Client: The target is a protease inhibitor I9 family protein from a Chloroflexota bacterium: MEILDELRVRLEKNPSATVNLIVRTQDDPRNHAAHLESRGITIRHTYSLISGIAIQAAASDALALAREPWVISMEEDKVVHTL

The starting nanobody is: QVQLVESGGGLVQAGDSLRLSCAASGRTSSIRLMAWFRQAPGKEREFVAAIYLRYGDTYYADSVRGRFTISKDNAKNTVNLRMNSLKSEDTAIYYCAALEGLLDGVSDLGRGEYYWGQGTQVTVSS

The predicted pose of the binder on its target:
């Protein structure tokens, strides 16, 4: 499972913080919707192009999710601001 | 704003290879996908290739698969298109494109709200 070190550290330091992430999956991301929902994780969108799910979760829940065998990467879903 | 500058176009013979480069500048940290499109005279602009910058996933139009290779430079602000086995049908203006958002699926690659470069001419003579 691939995650930038600085993101992993922020999640570990702030376990109750709500974070927006893109999670990439080994297979069709829709196969994991029930699992995510059972953990109280909000699914914001799915992307077949990158095999990914945009989620909103507590940092502790995201770290637990990172141990699942079907998760291949996590990245922050950053908000874009234009001038 | 994102600015895109293409280079590497020119006149070549059928069977030749050519390498296009696209340099991105400005507010590039939000760019998630970079792509090449092309437009032949009298035709609509068509998708050629794309790369998801974070993890390097690549996507190709059927007409160029196996002949063209999209790649990103380690500098992270430059994307290249290596074009091998060029044919007269590849003659077009080639545009670099950049996308801040993510697309739902492969069928959407031609319809994103891209930032566009000015284009570089590629002419393949027989």
């Amino acid at each position: 499972m691939e995650i930038l070190d600085e993101l992993r550290v922020r999640l570990e330091k702030n376990p109750s913080a709500t974070v927006n992430l893109i999670v990439r999956t080994q297979d069709d991301p829709r196969n994991h919707a029930a699992h995510l929902e059972s953990r109280g994780i909000t699914i914001r969108h799915t992307y077949s192009l990158i095999s990914g799910i945009a989620i909103q979760a507590a940092a502790s829940d995201a770290l637990a999710l990172a141990r699942e065998p079907w998760v291949i990467s996590m990245e922050e879903d950053k908000v874009v601001h234009t001038l | 704003q994102v600015q895109l500058v293409e280079s590497g176009g020119g006149l070549v013979q059928a069977g030749d290879s050519l390498r296009l480069s696209c340099a991105a500048s400005g507010r590039t940290s939000s760019i998630r996908l970079m792509a090449w499109f092309r437009q032949a005279p009298g035709k609509e602009r068509e998708f050629v290739a794309a790369i998801y910058l974070r993890y390097g996933d690549t996507y190709y139009a059927d007409s160029v698969r196996g002949r063209f290779t999209i790649s990103k430079d380690n500098a992270k602000n430059t994307v290249n298109l290596r074009m091998n086995s060029l044919k007269s049908e590849d003659t077009a203006i080639y545009y670099c494109a950049a996308l801040e958002g993510l697309l739902d699926g492969v069928s959407d690659l031609g319809r994103g709200e891209y930032y566009w470069g000015q284009g570089t001419q590629v002419t393949v003579s027989s």

How does it sit?

Consultant: Every structure and binding effect here is computed rather than measured. Numbering is sequential along each chain, with no antibody scheme.

The binder's CDR3 meets the target's hydrophobic Tyr47, Leu49 and Ile50, and hydrogen-bonds to His45 and the loop backbone. CDR2 shares that patch and reaches the target's charged Arg24 and Glu75. In CDR1, Arg32 forms a salt bridge with target Asp77.

Client: Were the binder to carry Y55K in CDR2, how would it fare against the start?

Consultant: It is predicted to do worse. Tyr55 rests against target Glu2, Arg24 and Ser73, while the lysine variant has no reliable placement. A flexible, positive chain may be a poor substitute for a flat ring beside arginine.

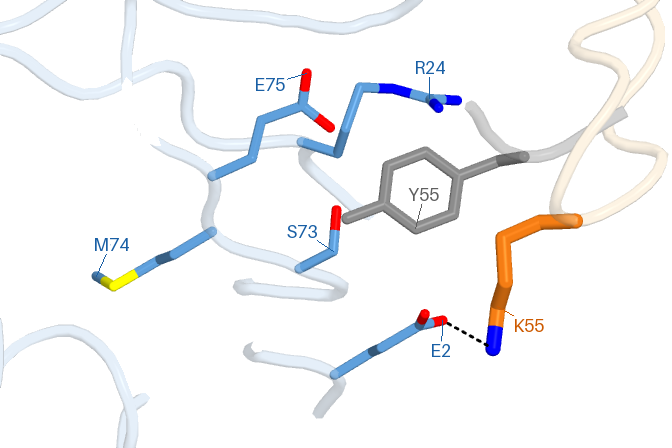
Y55K, with the old side chain gray, the new one orange, and target residues including Glu2, Arg24 and Ser73 blue. These views use one predicted model apiece and draw its polar contacts as dashes; only those that persist from model to model count as bonds in the text.

Client: Suppose someone swaps in Y59W in CDR2. Is that an upgrade?

Consultant: No, the prediction is more of a wash. Tyr59 touches target Leu49 and hydrogen-bonds to its backbone. Tryptophan keeps only the packing, so the bond may be dispensable, or the larger ring may compensate.

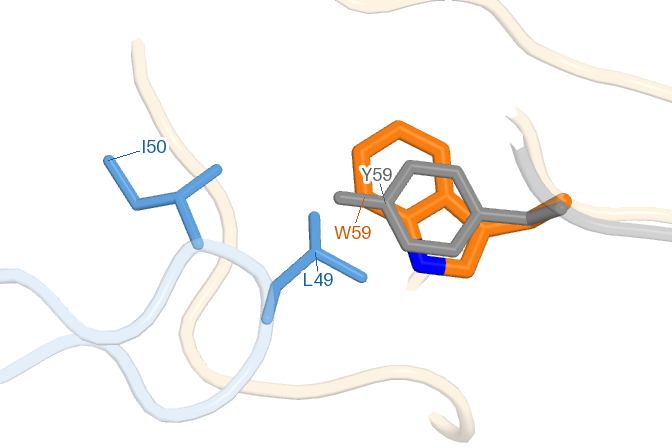
Y59W beside target Leu49 and Ile50.

Client: Does E100D in CDR3 reduce binding?

Consultant: No, predicted binding holds. Neither acid makes lasting contact with the target. Elsewhere, binder Tyr55 loses its contact with target Glu2, and binder Val106 with target Leu49, at no evident cost.

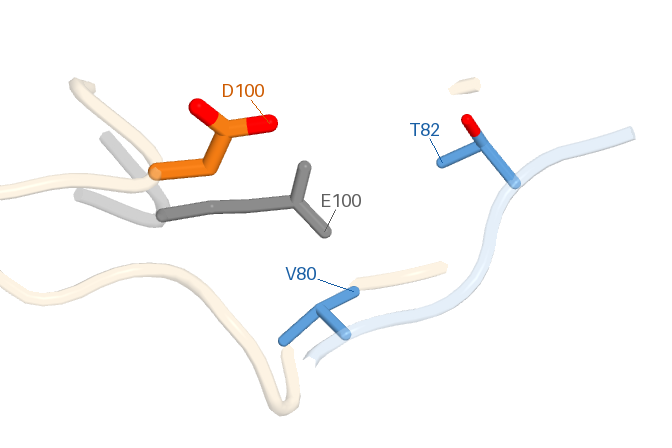
E100D with target Val80 and Thr82.

Client: How would Y55L in CDR2 fare against the running best?

Consultant: Likely worse, by the predictions. Leucine removes the ring lying against target Glu2, Arg24 and Ser73, and the pose becomes uncertain. Hydrophobicity alone seems insufficient here.

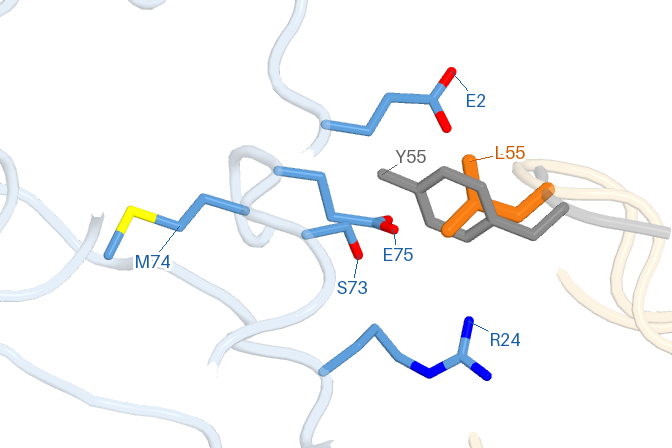
Y55L near target Glu2, Arg24 and Ser73.

Client: Would pairing Y55L with R32Q in CDR1 be an upgrade?

Consultant: No, a predicted downgrade, with no dependable pose. Glutamine lacks the charge behind Arg32's salt bridge to target Asp77, but Y55L already hurts alone, so this step cannot tell us what R32Q does.

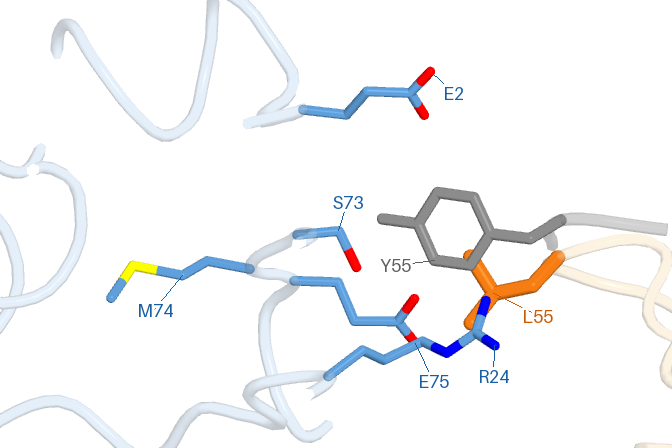
Y55L from the paired change, with target Glu2, Arg24 and Ser73.

Client: Do L33W in CDR1 and G105I in CDR3 together reduce binding?

Consultant: Yes, they are expected to. Leu33 only grazes target Leu49, and Gly105 brushes target Ser48 and Leu49. The variant cannot be placed confidently. Added bulk may crowd the interface or distort the binder's loops, though either change could be responsible.

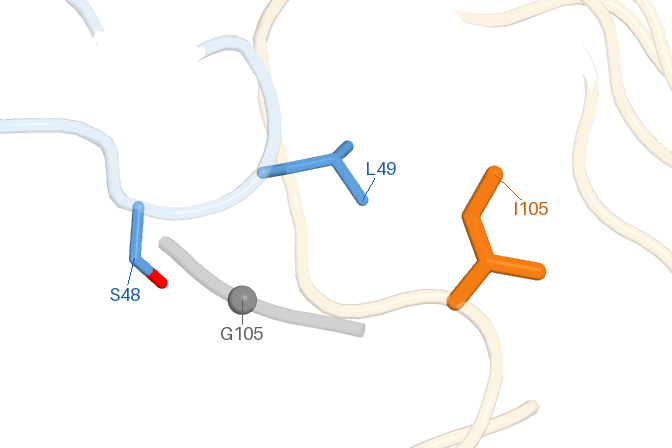
G105I laid onto the earlier design's pose, beside target Ser48 and Leu49.

Client: Were CDR3 to carry L102I, how would it compare?

Consultant: The prediction puts it behind the running best. Leu102 nestles against target Tyr47 and Ile50, whereas isoleucine yields no trustworthy arrangement. The two are equal in size, so branching next to the backbone may spoil the fit.

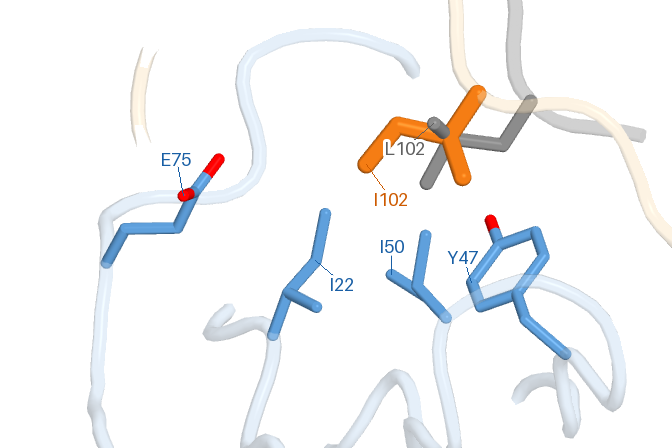
L102I among target Ile22, Tyr47 and Ile50.

Client: Suppose L102K goes in instead. An upgrade?

Consultant: No, a computed downgrade, and its position on the target is unresolved. Lysine would bring a charge to where leucine covers target Tyr47 and Ile50, and burying it there is probably costly.

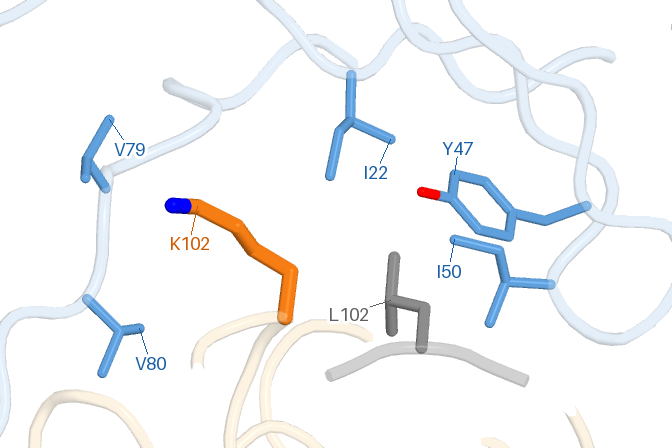
L102K overlaid on the earlier design's pose, with target Ile22, Tyr47 and Ile50.

Client: Does Y52R in CDR2 reduce binding?

Consultant: Yes, modelled binding falls. Tyr52 leans on target Ile50 and hydrogen-bonds to target Glu75. Arginine could in principle pair with that acid, but no convincing pose emerges, suggesting that tyrosine's particular geometry matters.

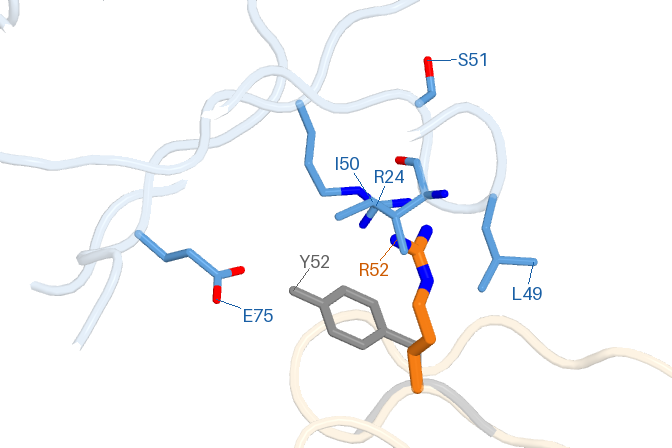
Y52R laid onto the earlier design's pose, near target Arg24, Ile50 and Glu75.

Client: How would Y52F fare at the same position?

Consultant: Likely worse, with an uncertain modelled pose. Phenylalanine retains the ring that meets target Ile50 but lacks the hydroxyl that bonds to target Glu75, which points to that bond being valuable.

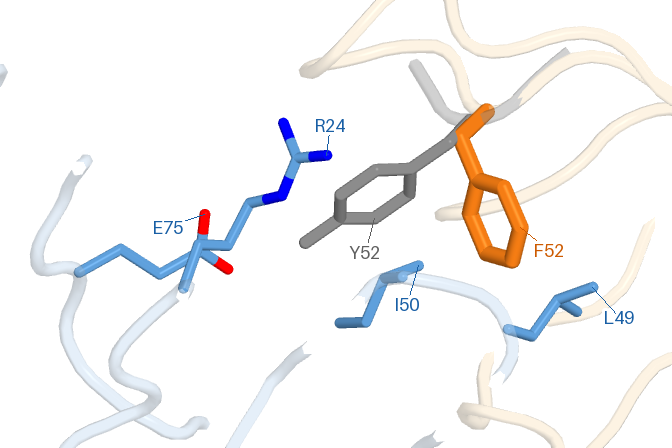
Y52F with target Arg24, Ile50 and Glu75.

Client: Would swapping in D57Y in CDR2 be an upgrade?

Consultant: No, an expected downgrade, so the start remains the running best. Asp57 forms a salt bridge with target Arg24, which neutral tyrosine cannot do. The variant has no clear placement, and either lost charge or extra bulk could explain it.

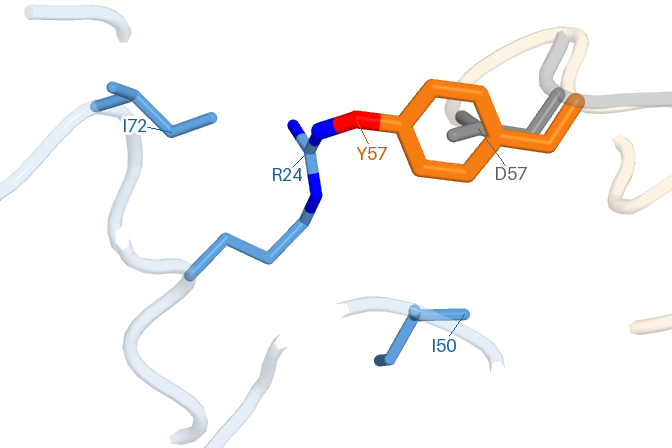
D57Y beside target Arg24, Ile50 and Ile72.

Client: Do L102F and L103T together in CDR3 reduce binding?

Consultant: No, they increase predicted binding, and both enter the running best. Phe102 keeps leucine's contacts with target Tyr47 and Ile50 and adds Leu49. Thr103, like the leucine it replaces, only skims target Tyr47 and Leu49. Binder Tyr52 also gains contact with target Arg24. A broad ring plausibly covers the hydrophobic patch better, although neither change is tested alone.

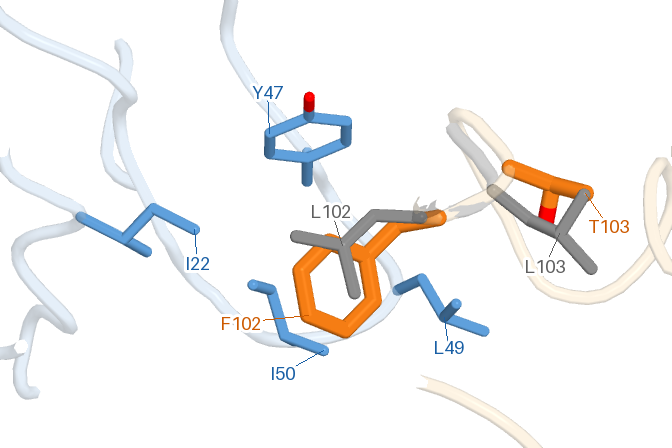
L102F and L103T with target Ile22, Tyr47, Leu49 and Ile50.

Client: Were that design to carry R32K in CDR1, how would it fare?

Consultant: Better, the predictions say, and the change is carried forward. By this step, Arg32 makes its salt bridge with target Glu75 and hydrogen-bonds to the backbone of target Glu76. Lysine does the same, so the contacts do not explain the gain.

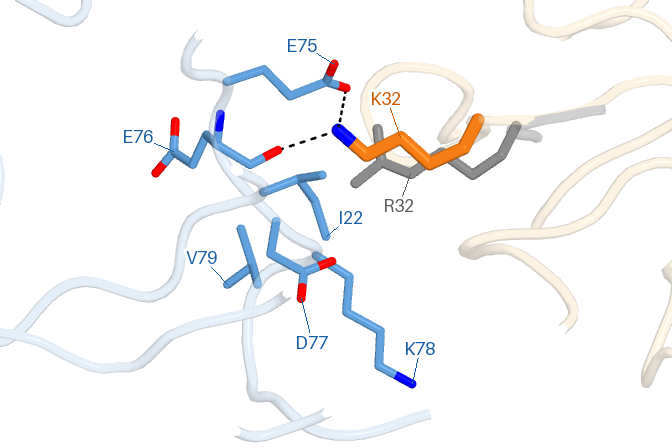
R32K near target Glu75, Glu76 and Asp77.

Client: Suppose someone adds Y55N in CDR2 and L109G in CDR3. Is that an upgrade?

Consultant: No, a large predicted downgrade, without a reliable pose. The pair removes both the ring against target Arg24 and Ser73 and a side chain against target Leu49. Lost packing is a likely cause, but each change's share is unknown.

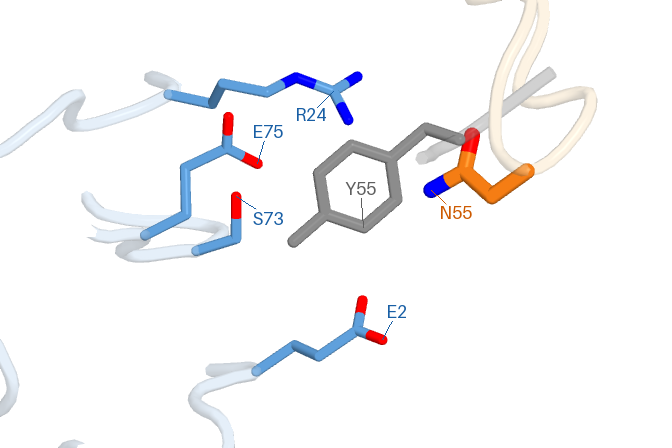
Y55N with target Glu2, Arg24 and Ser73.

Client: Do D104L and L109V, both in CDR3, reduce binding?

Consultant: Yes, computed binding drops sharply. Asp104 lies against target His45 and hydrogen-bonds to it, while its backbone bonds to target Ser48 and Leu49. Leucine's side chain cannot hydrogen-bond, and valine at 109 has less reach toward target Leu49. Either could matter, and the new contacts cannot be assigned confidently.

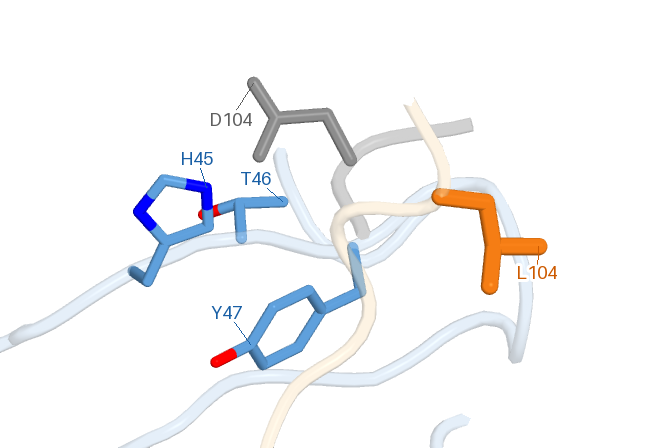
D104L overlaid on the earlier design's pose, beside target His45, Thr46 and Tyr47.

Client: How would D104R alone compare with the running best?

Consultant: It is expected to be far worse, and has no credible pose. A long, positive side chain probably cannot replace the short acid at target His45, and may disrupt the neighbouring backbone bonds too. This step shows that binder position 104 is sensitive by itself.

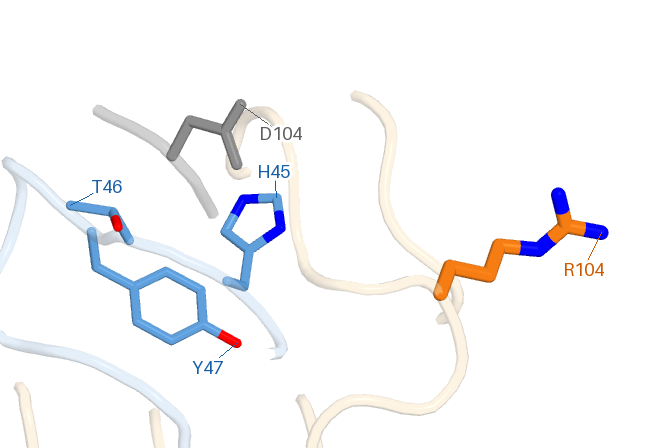
D104R laid onto the earlier design's pose, with target His45, Thr46 and Tyr47.

Client: Would G105S in CDR3 be an upgrade?

Consultant: No, a wash in the predictions, so glycine stays. Both residues make only glancing contact with target Ser48 and Leu49. A small side chain seems tolerated without adding anything.

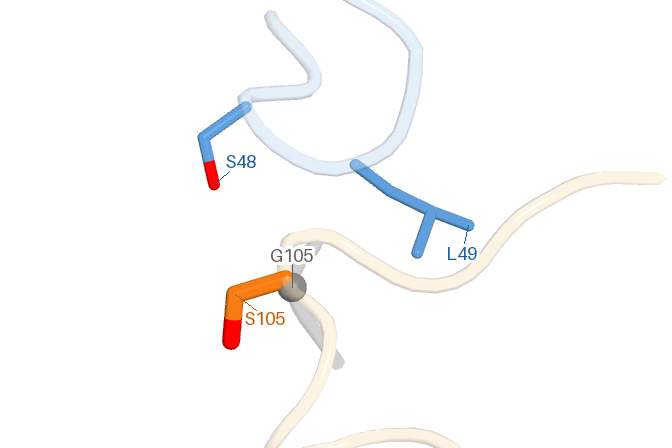
G105S beside target Ser48 and Leu49.

Client: Does Y55F in CDR2 reduce binding?

Consultant: No, modelled binding increases, making this the running best. Phe55 keeps the contacts with target Arg24 and Ser73 and restores the start's contact with Glu2. Binder Arg54 gains a hydrogen bond to the backbone of target Met74 while losing touch with target Leu4. Given the lysine and leucine results, the ring appears to be what counts, with the hydroxyl unnecessary.

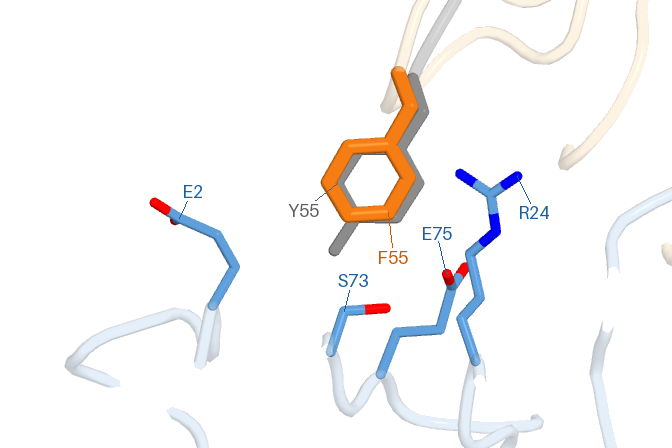
Y55F among target Glu2, Arg24 and Ser73.

Client: Were the binder to carry S29F in CDR1, how would it fare?

Consultant: Predicted binding is on par with the running best, so serine stays. Neither residue engages the target consistently, and the added ring apparently finds nothing to rest on.

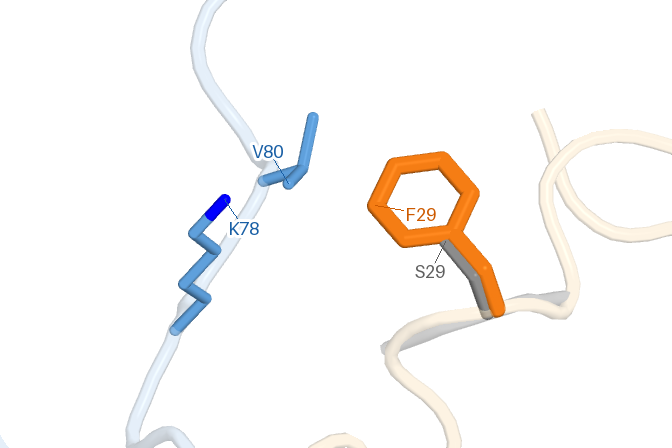
S29F with target Lys78 and Val80.

Client: Which design is best overall?

Consultant: The one carrying R32K, Y55F, L102F and L103T: QVQLVESGGGLVQAGDSLRLSCAASGRTSSIKLMAWFRQAPGKEREFVAAIYLRFGDTYYADSVRGRFTISKDNAKNTVNLRMNSLKSEDTAIYYCAALEGFTDGVSDLGRGEYYWGQGTQVTVSS

It is predicted to bind far better than the start, with moderate confidence in the modelled interface.

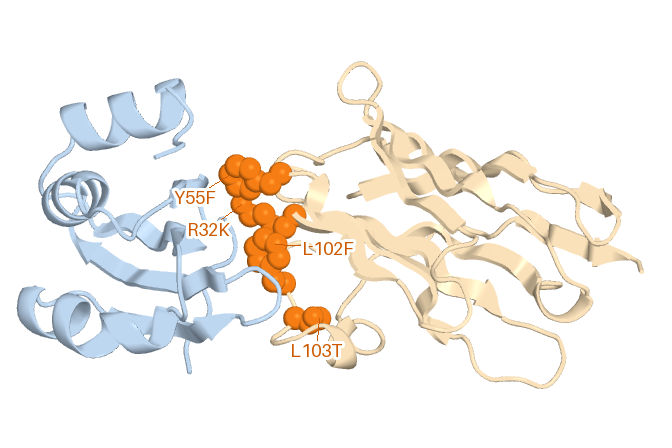
The final complex, with the target pale blue, the binder pale orange, and side chains that differ from the start as orange spheres.

Client: What does this target want from a binder?

Consultant: The predictions favor hydrophobic cover for target Ile22, Tyr47, Leu49 and Ile50. Binder Phe102, introduced alongside Thr103, spans that patch, while binder Tyr59, Val106 and Leu109 surround target Leu49.

They also favor specific polar partners around it: binder Asp104 for target His45 and the adjoining backbone, binder Asp57 for target Arg24, and binder Lys32 and Tyr52 for target Glu75. Aromatic positions on the binder differ in their needs: 52 prefers tyrosine with its hydroxyl, 55 prefers phenylalanine, and 59 accepts tyrosine or tryptophan.

On this evidence, avoid removing the binder's ring at 55, putting charge or branching near the backbone at 102, or replacing the short acids at 57 and 104 with bulky residues.